Our target is a helix-turn-helix protein from Bacillota, possibly one domain of a larger protein. The site we care about combines helical surface with loops, including an extended loop between two helices, and the binder is a nanobody.

Here is the target: MYTKRELTPFGVAVKKALIDRRMTQQELARRIGTSRQYLDLILFGQRAGTQYVTRIIKALDLRIEDNEKTA

And here is the starting nanobody: DVQLVESGGGLVQAGGSLRLSCAASGFTFRRNSMYWGRQAPGKGREWVSGIIYPANHIAYASSVKGRFTISRDNAKNTLYLQMNNLKPEDTALYYCVKLKSPDVDVEEALETDGYWGQGTQVTVSS

Folding the sequences together gives this model.
Amino acid sequence: MYTKRELTPFGVAVKKALIDRRMTQQELARRIGTSRQYLDLILFGQRAGTQYVTRIIKALDLRIEDNEKTA
Amino acid sequence: DVQLVESGGGLVQAGGSLRLSCAASGFTFRRNSMYWGRQAPGKGREWVSGIIYPANHIAYASSVKGRFTISRDNAKNTLYLQMNNLKPEDTALYYCVKLKSPDVDVEEALETDGYWGQGTQVTVSS
Repeated sequence: MYTKRELTPFGVAVKKALIDRRMTQQELARRIGTSRQYLDLILFGQRAGTQYVTRIIKALDLRIEDNEKTA
Repeated sequence: DVQLVESGGGLVQAGGSLRLSCAASGFTFRRNSMYWGRQAPGKGREWVSGIIYPANHIAYASSVKGRFTISRDNAKNTLYLQMNNLKPEDTALYYCVKLKSPDVDVEEALETDGYWGQGTQVTVSS
């Protein structure tokens, strides 16, 4: 069975932010210190990207809700 | 002290399902990325899946994507792995993992920078 990759919810948010800022994925990768290919793996959920998730949030000024603050 | 206690493993036929649990204590669970890793007999440990704080980004190893689902319940300090359509190659000791540092990638640091429990055995027969 042949199955296409899908962006994670985080990946969707990143792609939208790149469009809004007119920034390429390659430029984002450069800013956070990785390759465009590795960043692609993160956005499609094929790699955890543990050290890069926070860097991506900062580089794009993403608004992330801590869901446990309301508990 | 960080403690991770895995449960829910067992013997299952190929195509079957299991749900693993990991009870966590000794740290602020909801503010930490959490991972599952596994080690098959005679092989090194490999990462399986993770939920990455703060974005709650979820990722899977390609060998399990579409069959396994990671989740967490922050009120219960518990991490889960729902495993469906199990295959004999999924046979392994499964570990819940917390990394010591946010500045490493789990794929490279699983053995050296992790807290992990004793694991729970999953055996898939054909």

Every structure and binding effect that follows is a prediction, and nothing has been measured. Residues are numbered sequentially along each chain, without an antibody numbering scheme.

At the start, the binder's CDR2 covers a largely hydrophobic patch. Its I52 lies against target A48 and V53, P54 against target I57, and A55 and H57 against target F10. In CDR3, D105 hydrogen-bonds to target Y38 and Q51, while E107 meets target R47 and A48. The framework joins in, with Y60 bonding backbone to backbone with target G45. Each design is built on the best one so far, which we'll call the template, and is compared with it.

We begin with R30K/Y53W, and predicted binding is about unchanged. In the binder's CDR1, R30 rests against target E68, whereas lysine keeps the charge but only grazes that residue. In CDR2, Y53 brushes target D66, and tryptophan brushes target V53 instead. Both substitutions are conservative and peripheral, which may be why they are tolerated. The starting sequence remains the template.

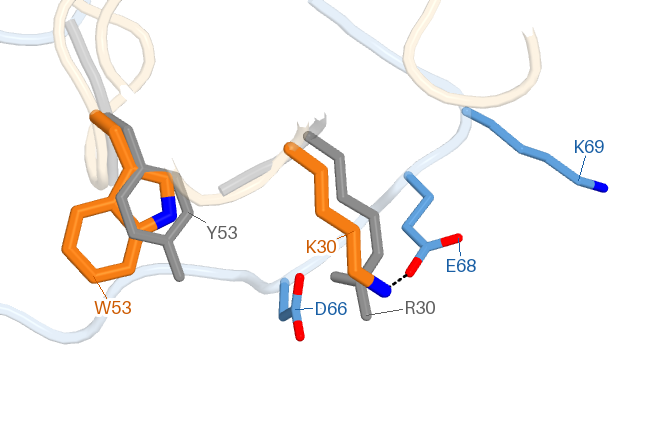
R30K/Y53W is shown near target D66, E68 and K69, with old side chains in gray, new ones in orange and target residues in blue. Dashes in these pictures mark polar contacts in a single prediction; the description keeps to bonds found in a majority of the models.

Next, I52L/L99P gives a large predicted loss. Binder I52 had been seated on target A48 and V53, while L99 in CDR3 only skimmed target T50. The variant cannot be placed reliably, so we have no new contacts to read. Leucine branches at a different carbon from isoleucine, and proline restricts the backbone, so either could disturb the fit.

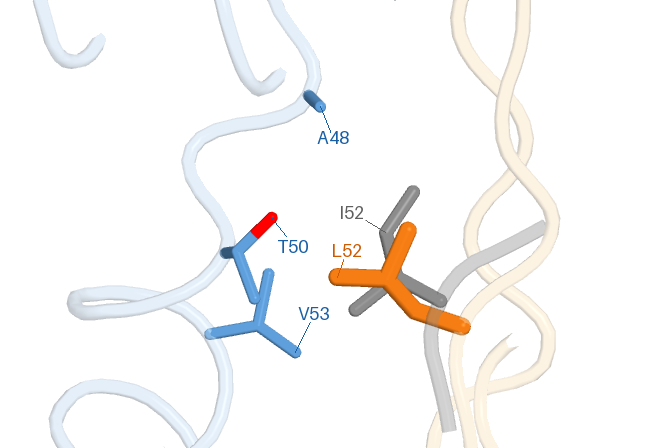
I52L is shown with target A48, T50 and V53.

With I52M/H57Y, predicted binding is much weaker. Consider how much binder H57 does: it hydrogen-bonds to target T8 and the backbone of I42, and nestles among T8, F10, I42 and V53. A longer tyrosine may be unable to reproduce that arrangement, although methionine also reshapes the binder beside target A48. No dependable binding geometry emerges to tell us which matters.

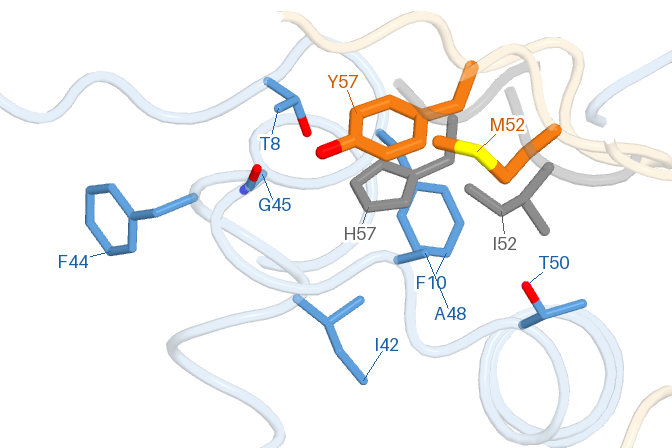
I52M/H57Y appears among target T8, F10, I42, A48 and T50.

I52M/P54W also produces a large predicted loss. Both substitutions sit in CDR2, where I52 contacted target A48 and V53, and P54 contacted target I57. Tryptophan adds considerable bulk and removes proline's constraint on the loop. That could be disruptive, but the variant's placement is uncertain, and methionine may share the responsibility.

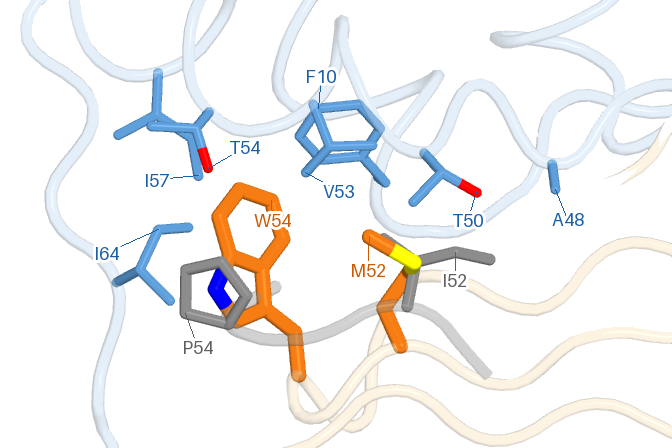
I52M/P54W is laid onto the earlier pose, beside target A48, V53, T54 and I57.

Now take Y35R/L99F, for which predicted binding is far weaker. Both binder positions face target T50: Y35 in CDR1 hydrogen-bonds to it, and L99 just reaches it. A positive charge and a rigid aromatic ring might be hard to accommodate around this small threonine, though we have no trustworthy complex in which to check.

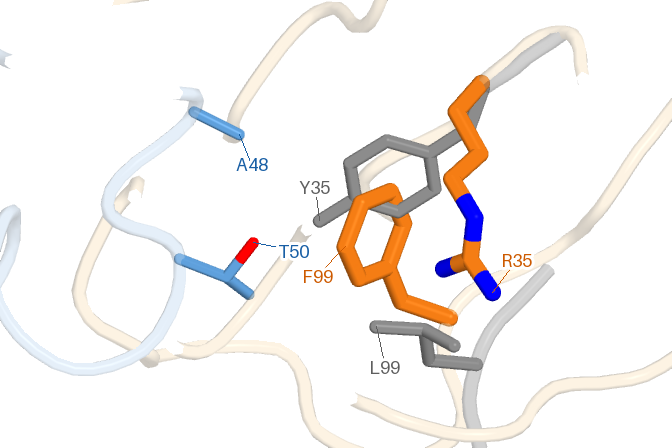
Y35R/L99F is overlaid on the earlier pose, with target A48 and T50.

R30Y/E107W brings a large predicted loss and leaves the binder without a settled position. In the template, binder R30 leans on target E68, while E107 lies along target R47 and hydrogen-bonds to the backbone of A48. Each substitution removes a charge that complements its neighbour on the target. Tryptophan also cannot accept a hydrogen bond as glutamate does, which plausibly adds to the cost.

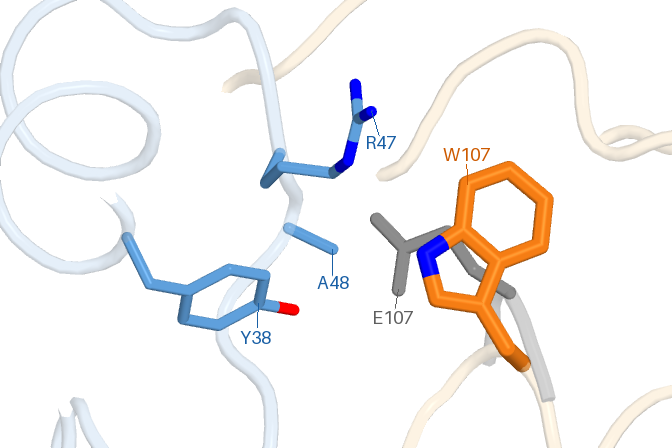
E107W is laid onto the earlier pose, near target Y38, R47 and A48.

For L99S/D105Y, predicted binding is again much weaker. Binder D105 had offered a compact carboxylate to target Y38 and Q51, and tyrosine replaces it with a bulky neutral ring. Serine, meanwhile, removes hydrophobic surface near target T50. The new contacts cannot be assigned, but a reasonable inference is that the polar site around target Y38 prefers an acid.

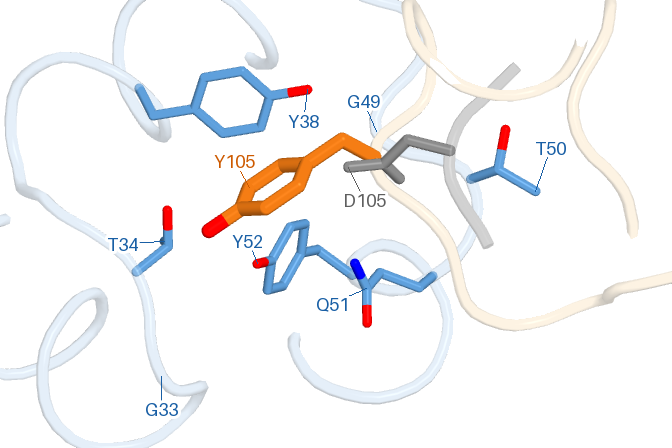
D105Y is superimposed on the earlier pose, with target Y38, G49, T50, Q51 and Y52.

A large predicted loss follows from Y35W/Y53V as well. Tryptophan enlarges binder position 35 and removes the hydroxyl available to target T50, while valine shortens a binder side chain that hardly reached target D66. Crowding near T50 or an altered CDR2 shape could be responsible, but the modelled complex is too uncertain to say.

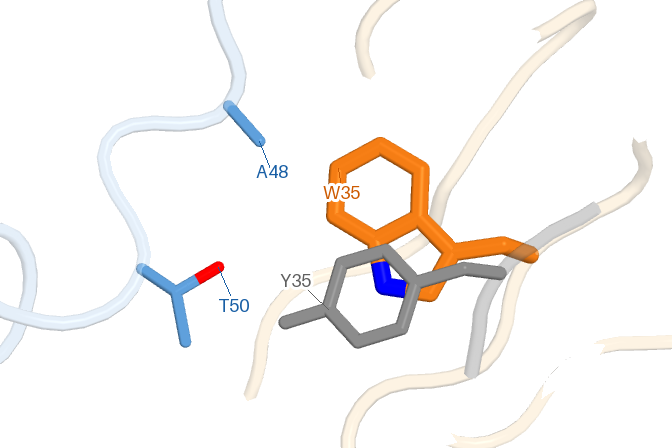
Y35W is shown beside target A48 and T50.

Y35L/H57S makes predicted binding weaker. Leucine cannot keep the hydrogen bond from binder position 35 to target T50, and serine is probably too small to fill the histidine's place among target F10, I42 and V53. This variant has no well-defined placement either, and our template is still the starting nanobody.

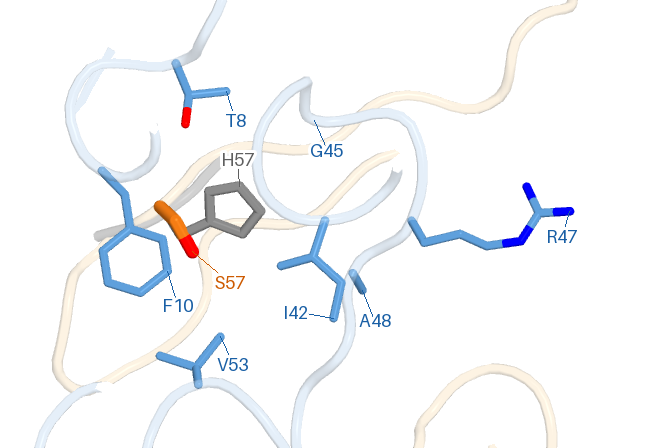
H57S is shown with target T8, F10, I42 and V53.

With Y35T/P102Q, we get a predicted gain. Binder T35 makes no persistent target contact, so the old hydrogen bond to target T50 is dispensable in this setting. In CDR3, P102 had only brushed target T50 and Q51, whereas glutamine settles against T50. Elsewhere, binder V106 gains a backbone hydrogen bond to target T50, and framework W47 gains contact with target A48.

Perhaps the smaller residue at 35 makes room, while removing proline lets CDR3 adjust to the target loop. We cannot credit either substitution alone. Both are carried forward in the new template.

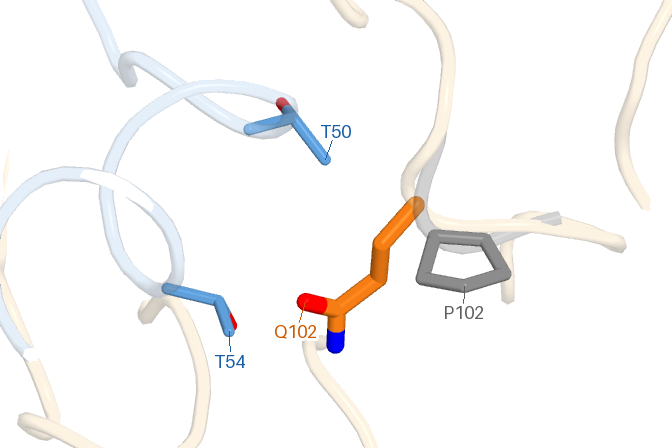
P102Q is shown near target T50 and T54.

On that template, H57N/I58D gives a predicted loss. Asparagine at binder position 57 keeps contact with target F10 but gives up the hydrogen bonds to T8 and the I42 backbone, along with the packing against T8, I42 and V53. Binder A59 also loses contact with target R47. Binder position 58 only grazes target T8 and G45 before and after, so the histidine's removal is the likelier cause, though the new charge could contribute.

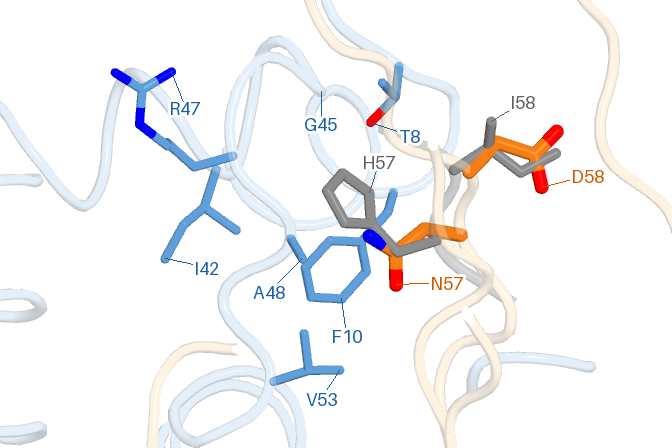
H57N/I58D appears with target T8, F10, I42, G45 and V53.

Predicted binding is far weaker with P54L/L99Y. In the template, binder P54 sits against target I57, and L99 now rests on target T50. Both replacements are larger, and leucine also frees the CDR2 backbone. These contacts may have little room for extra bulk, although no reliable arrangement of the variant is available to confirm it.

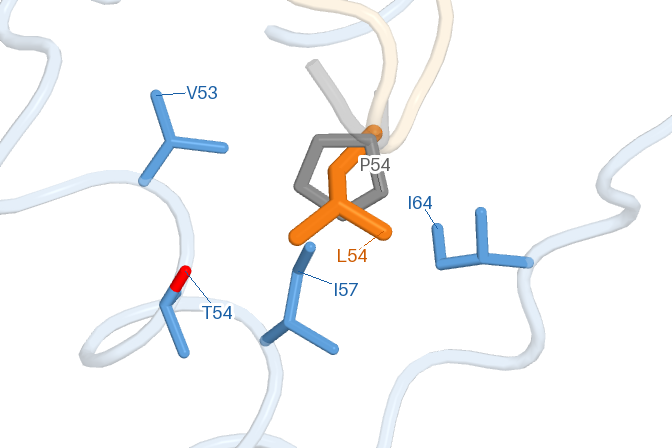
P54L is shown among target V53, T54, I57 and I64.

Then comes I52V/D105E, and predicted binding is much stronger. Binder V52, though smaller than isoleucine, keeps target A48 and V53 and adds T50. Binder E105 keeps the hydrogen bond to target Y38 and exchanges the one to the Q51 side chain for one to T50. It also bonds to the backbone of target G49, T50 and Q51, and its packing extends to target G49 and Y52. Nearby, binder V104 gains a backbone hydrogen bond to target T50 and V106 closes against the same residue, while binder W47 loses contact with target A48.

Glutamate is just one methylene longer than aspartate, and that reach seems to bring its carboxylate to a run of backbone NH groups, natural partners for an acid. It is an attractive explanation, but valine may contribute too. Both substitutions join the template.

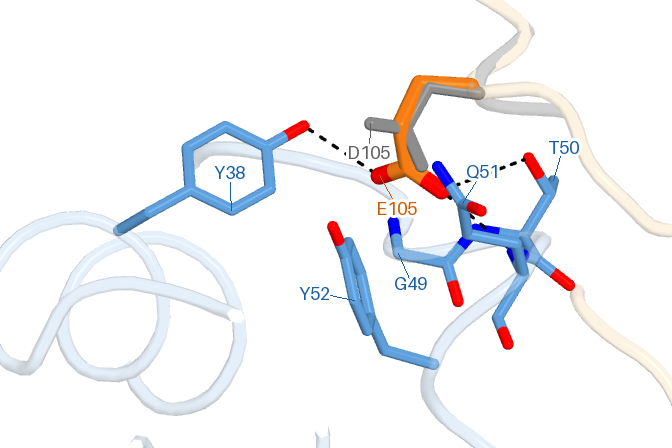
D105E is shown with target Y38, G49, T50, Q51 and Y52.

A59D/Q102E causes a large predicted loss, with no convincing placement on the target. Binder A59 in CDR2 had fitted closely against target G45, R47 and A48, while Q102 in this template only skims target T50 and Q51. You might expect an acid to suit the nearby arginine, but burying a carboxylate where a methyl group fits can be costly. The extra charge at binder position 102 may also unsettle an already acidic CDR3.

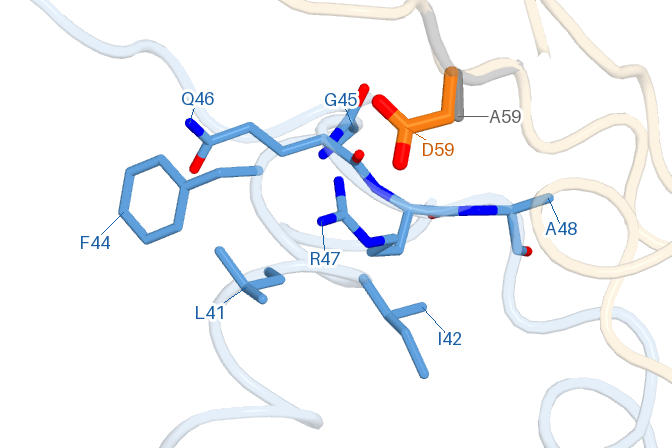
A59D is laid onto the earlier pose, beside target G45, Q46, R47 and A48.

For V52Y/L99P, predicted binding is much weaker. Binder V52 had occupied the space by target A48, T50 and V53, with L99 also against T50. Tyrosine may overfill that space, and proline may distort the base of CDR3. The variant's contacts are too uncertain to separate these possibilities.

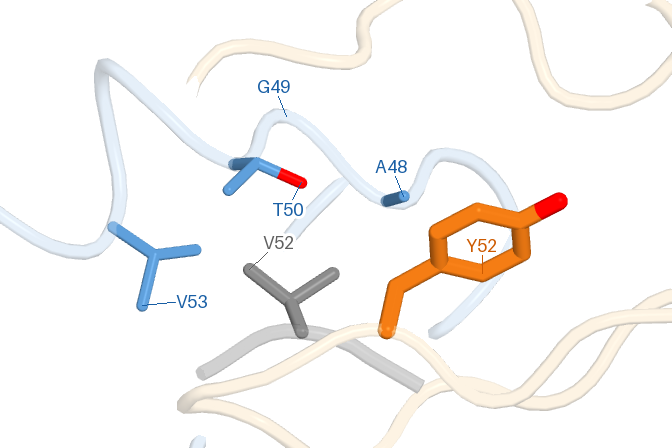
V52Y is shown against target A48, G49, T50 and V53.

P54R/N56D results in a large predicted loss. Binder R54 keeps proline's contact with target I57 and adds a salt bridge to target D66. Binder D56 hydrogen-bonds to target N67, which asparagine had scarcely reached, and binder Y53 gains a backbone hydrogen bond there too. Over in CDR3, however, V104 loses its backbone bond to target T50, and E105 loses its packing on target Q51 and Y52. The local contacts do not explain the outcome, but the new CDR2 interactions may shift the binder at CDR3's expense. The template stays as it was.

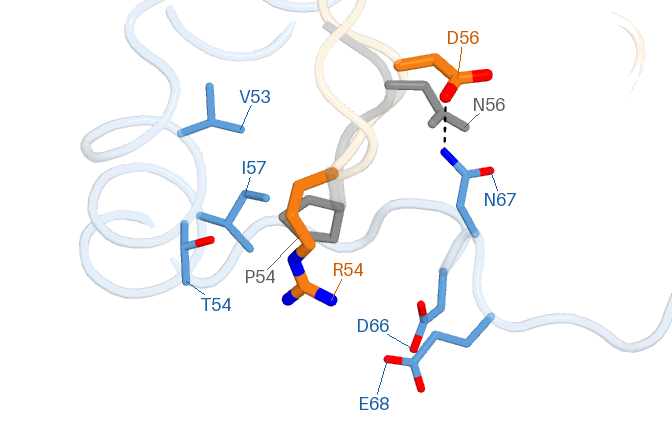
P54R/N56D is shown with target I57, D66, N67 and E68.

The best design overall therefore carries Y35T/I52V/P102Q/D105E. Its predicted binding is much stronger than the starting nanobody's, and its interface is modelled with confidence.

Here is its sequence: DVQLVESGGGLVQAGGSLRLSCAASGFTFRRNSMTWGRQAPGKGREWVSGIVYPANHIAYASSVKGRFTISRDNAKNTLYLQMNNLKPEDTALYYCVKLKSQDVEVEEALETDGYWGQGTQVTVSS

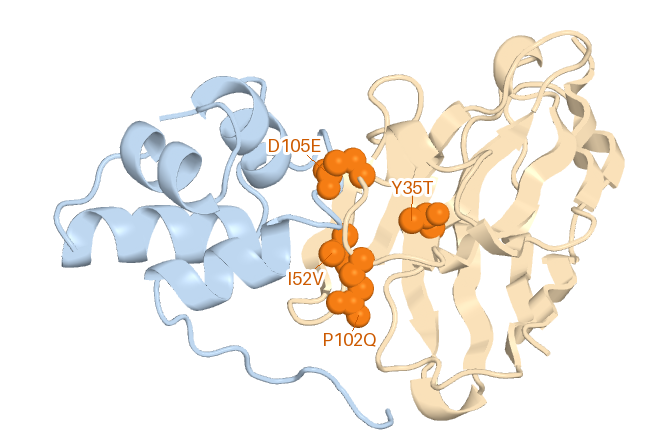
The whole final complex shows the target in pale blue and the binder in pale orange, with the Y35T/I52V/P102Q/D105E side chains as orange spheres.

So what does this target want? Since the substitutions came in pairs, preferences at single positions are inferences. The predictions favor a CDR3 that engages the target loop from R47 to Q51. That means glutamate at binder position 105, reaching the loop backbone and target Y38, with binder E107 beside target R47, and binder L99, V104 and V106 gathered around target T50. They also favor a small threonine at binder position 35 together with neutral glutamine at 102.

In CDR2, the predictions favor a close, compact fit: valine at 52 against target A48 and V53, proline at 54 against target I57, alanines at 55 and 59, and histidine at 57 to combine packing with hydrogen bonds to target T8 and I42. They disfavor designs with bulky replacements at binder positions 35, 52, 54, 105 or 107, added acids at 59 and 102, or any of the tested replacements for H57 and L99. Even a new salt bridge at the edge can accompany a predicted loss, so judge it by what happens to the contacts around target T50.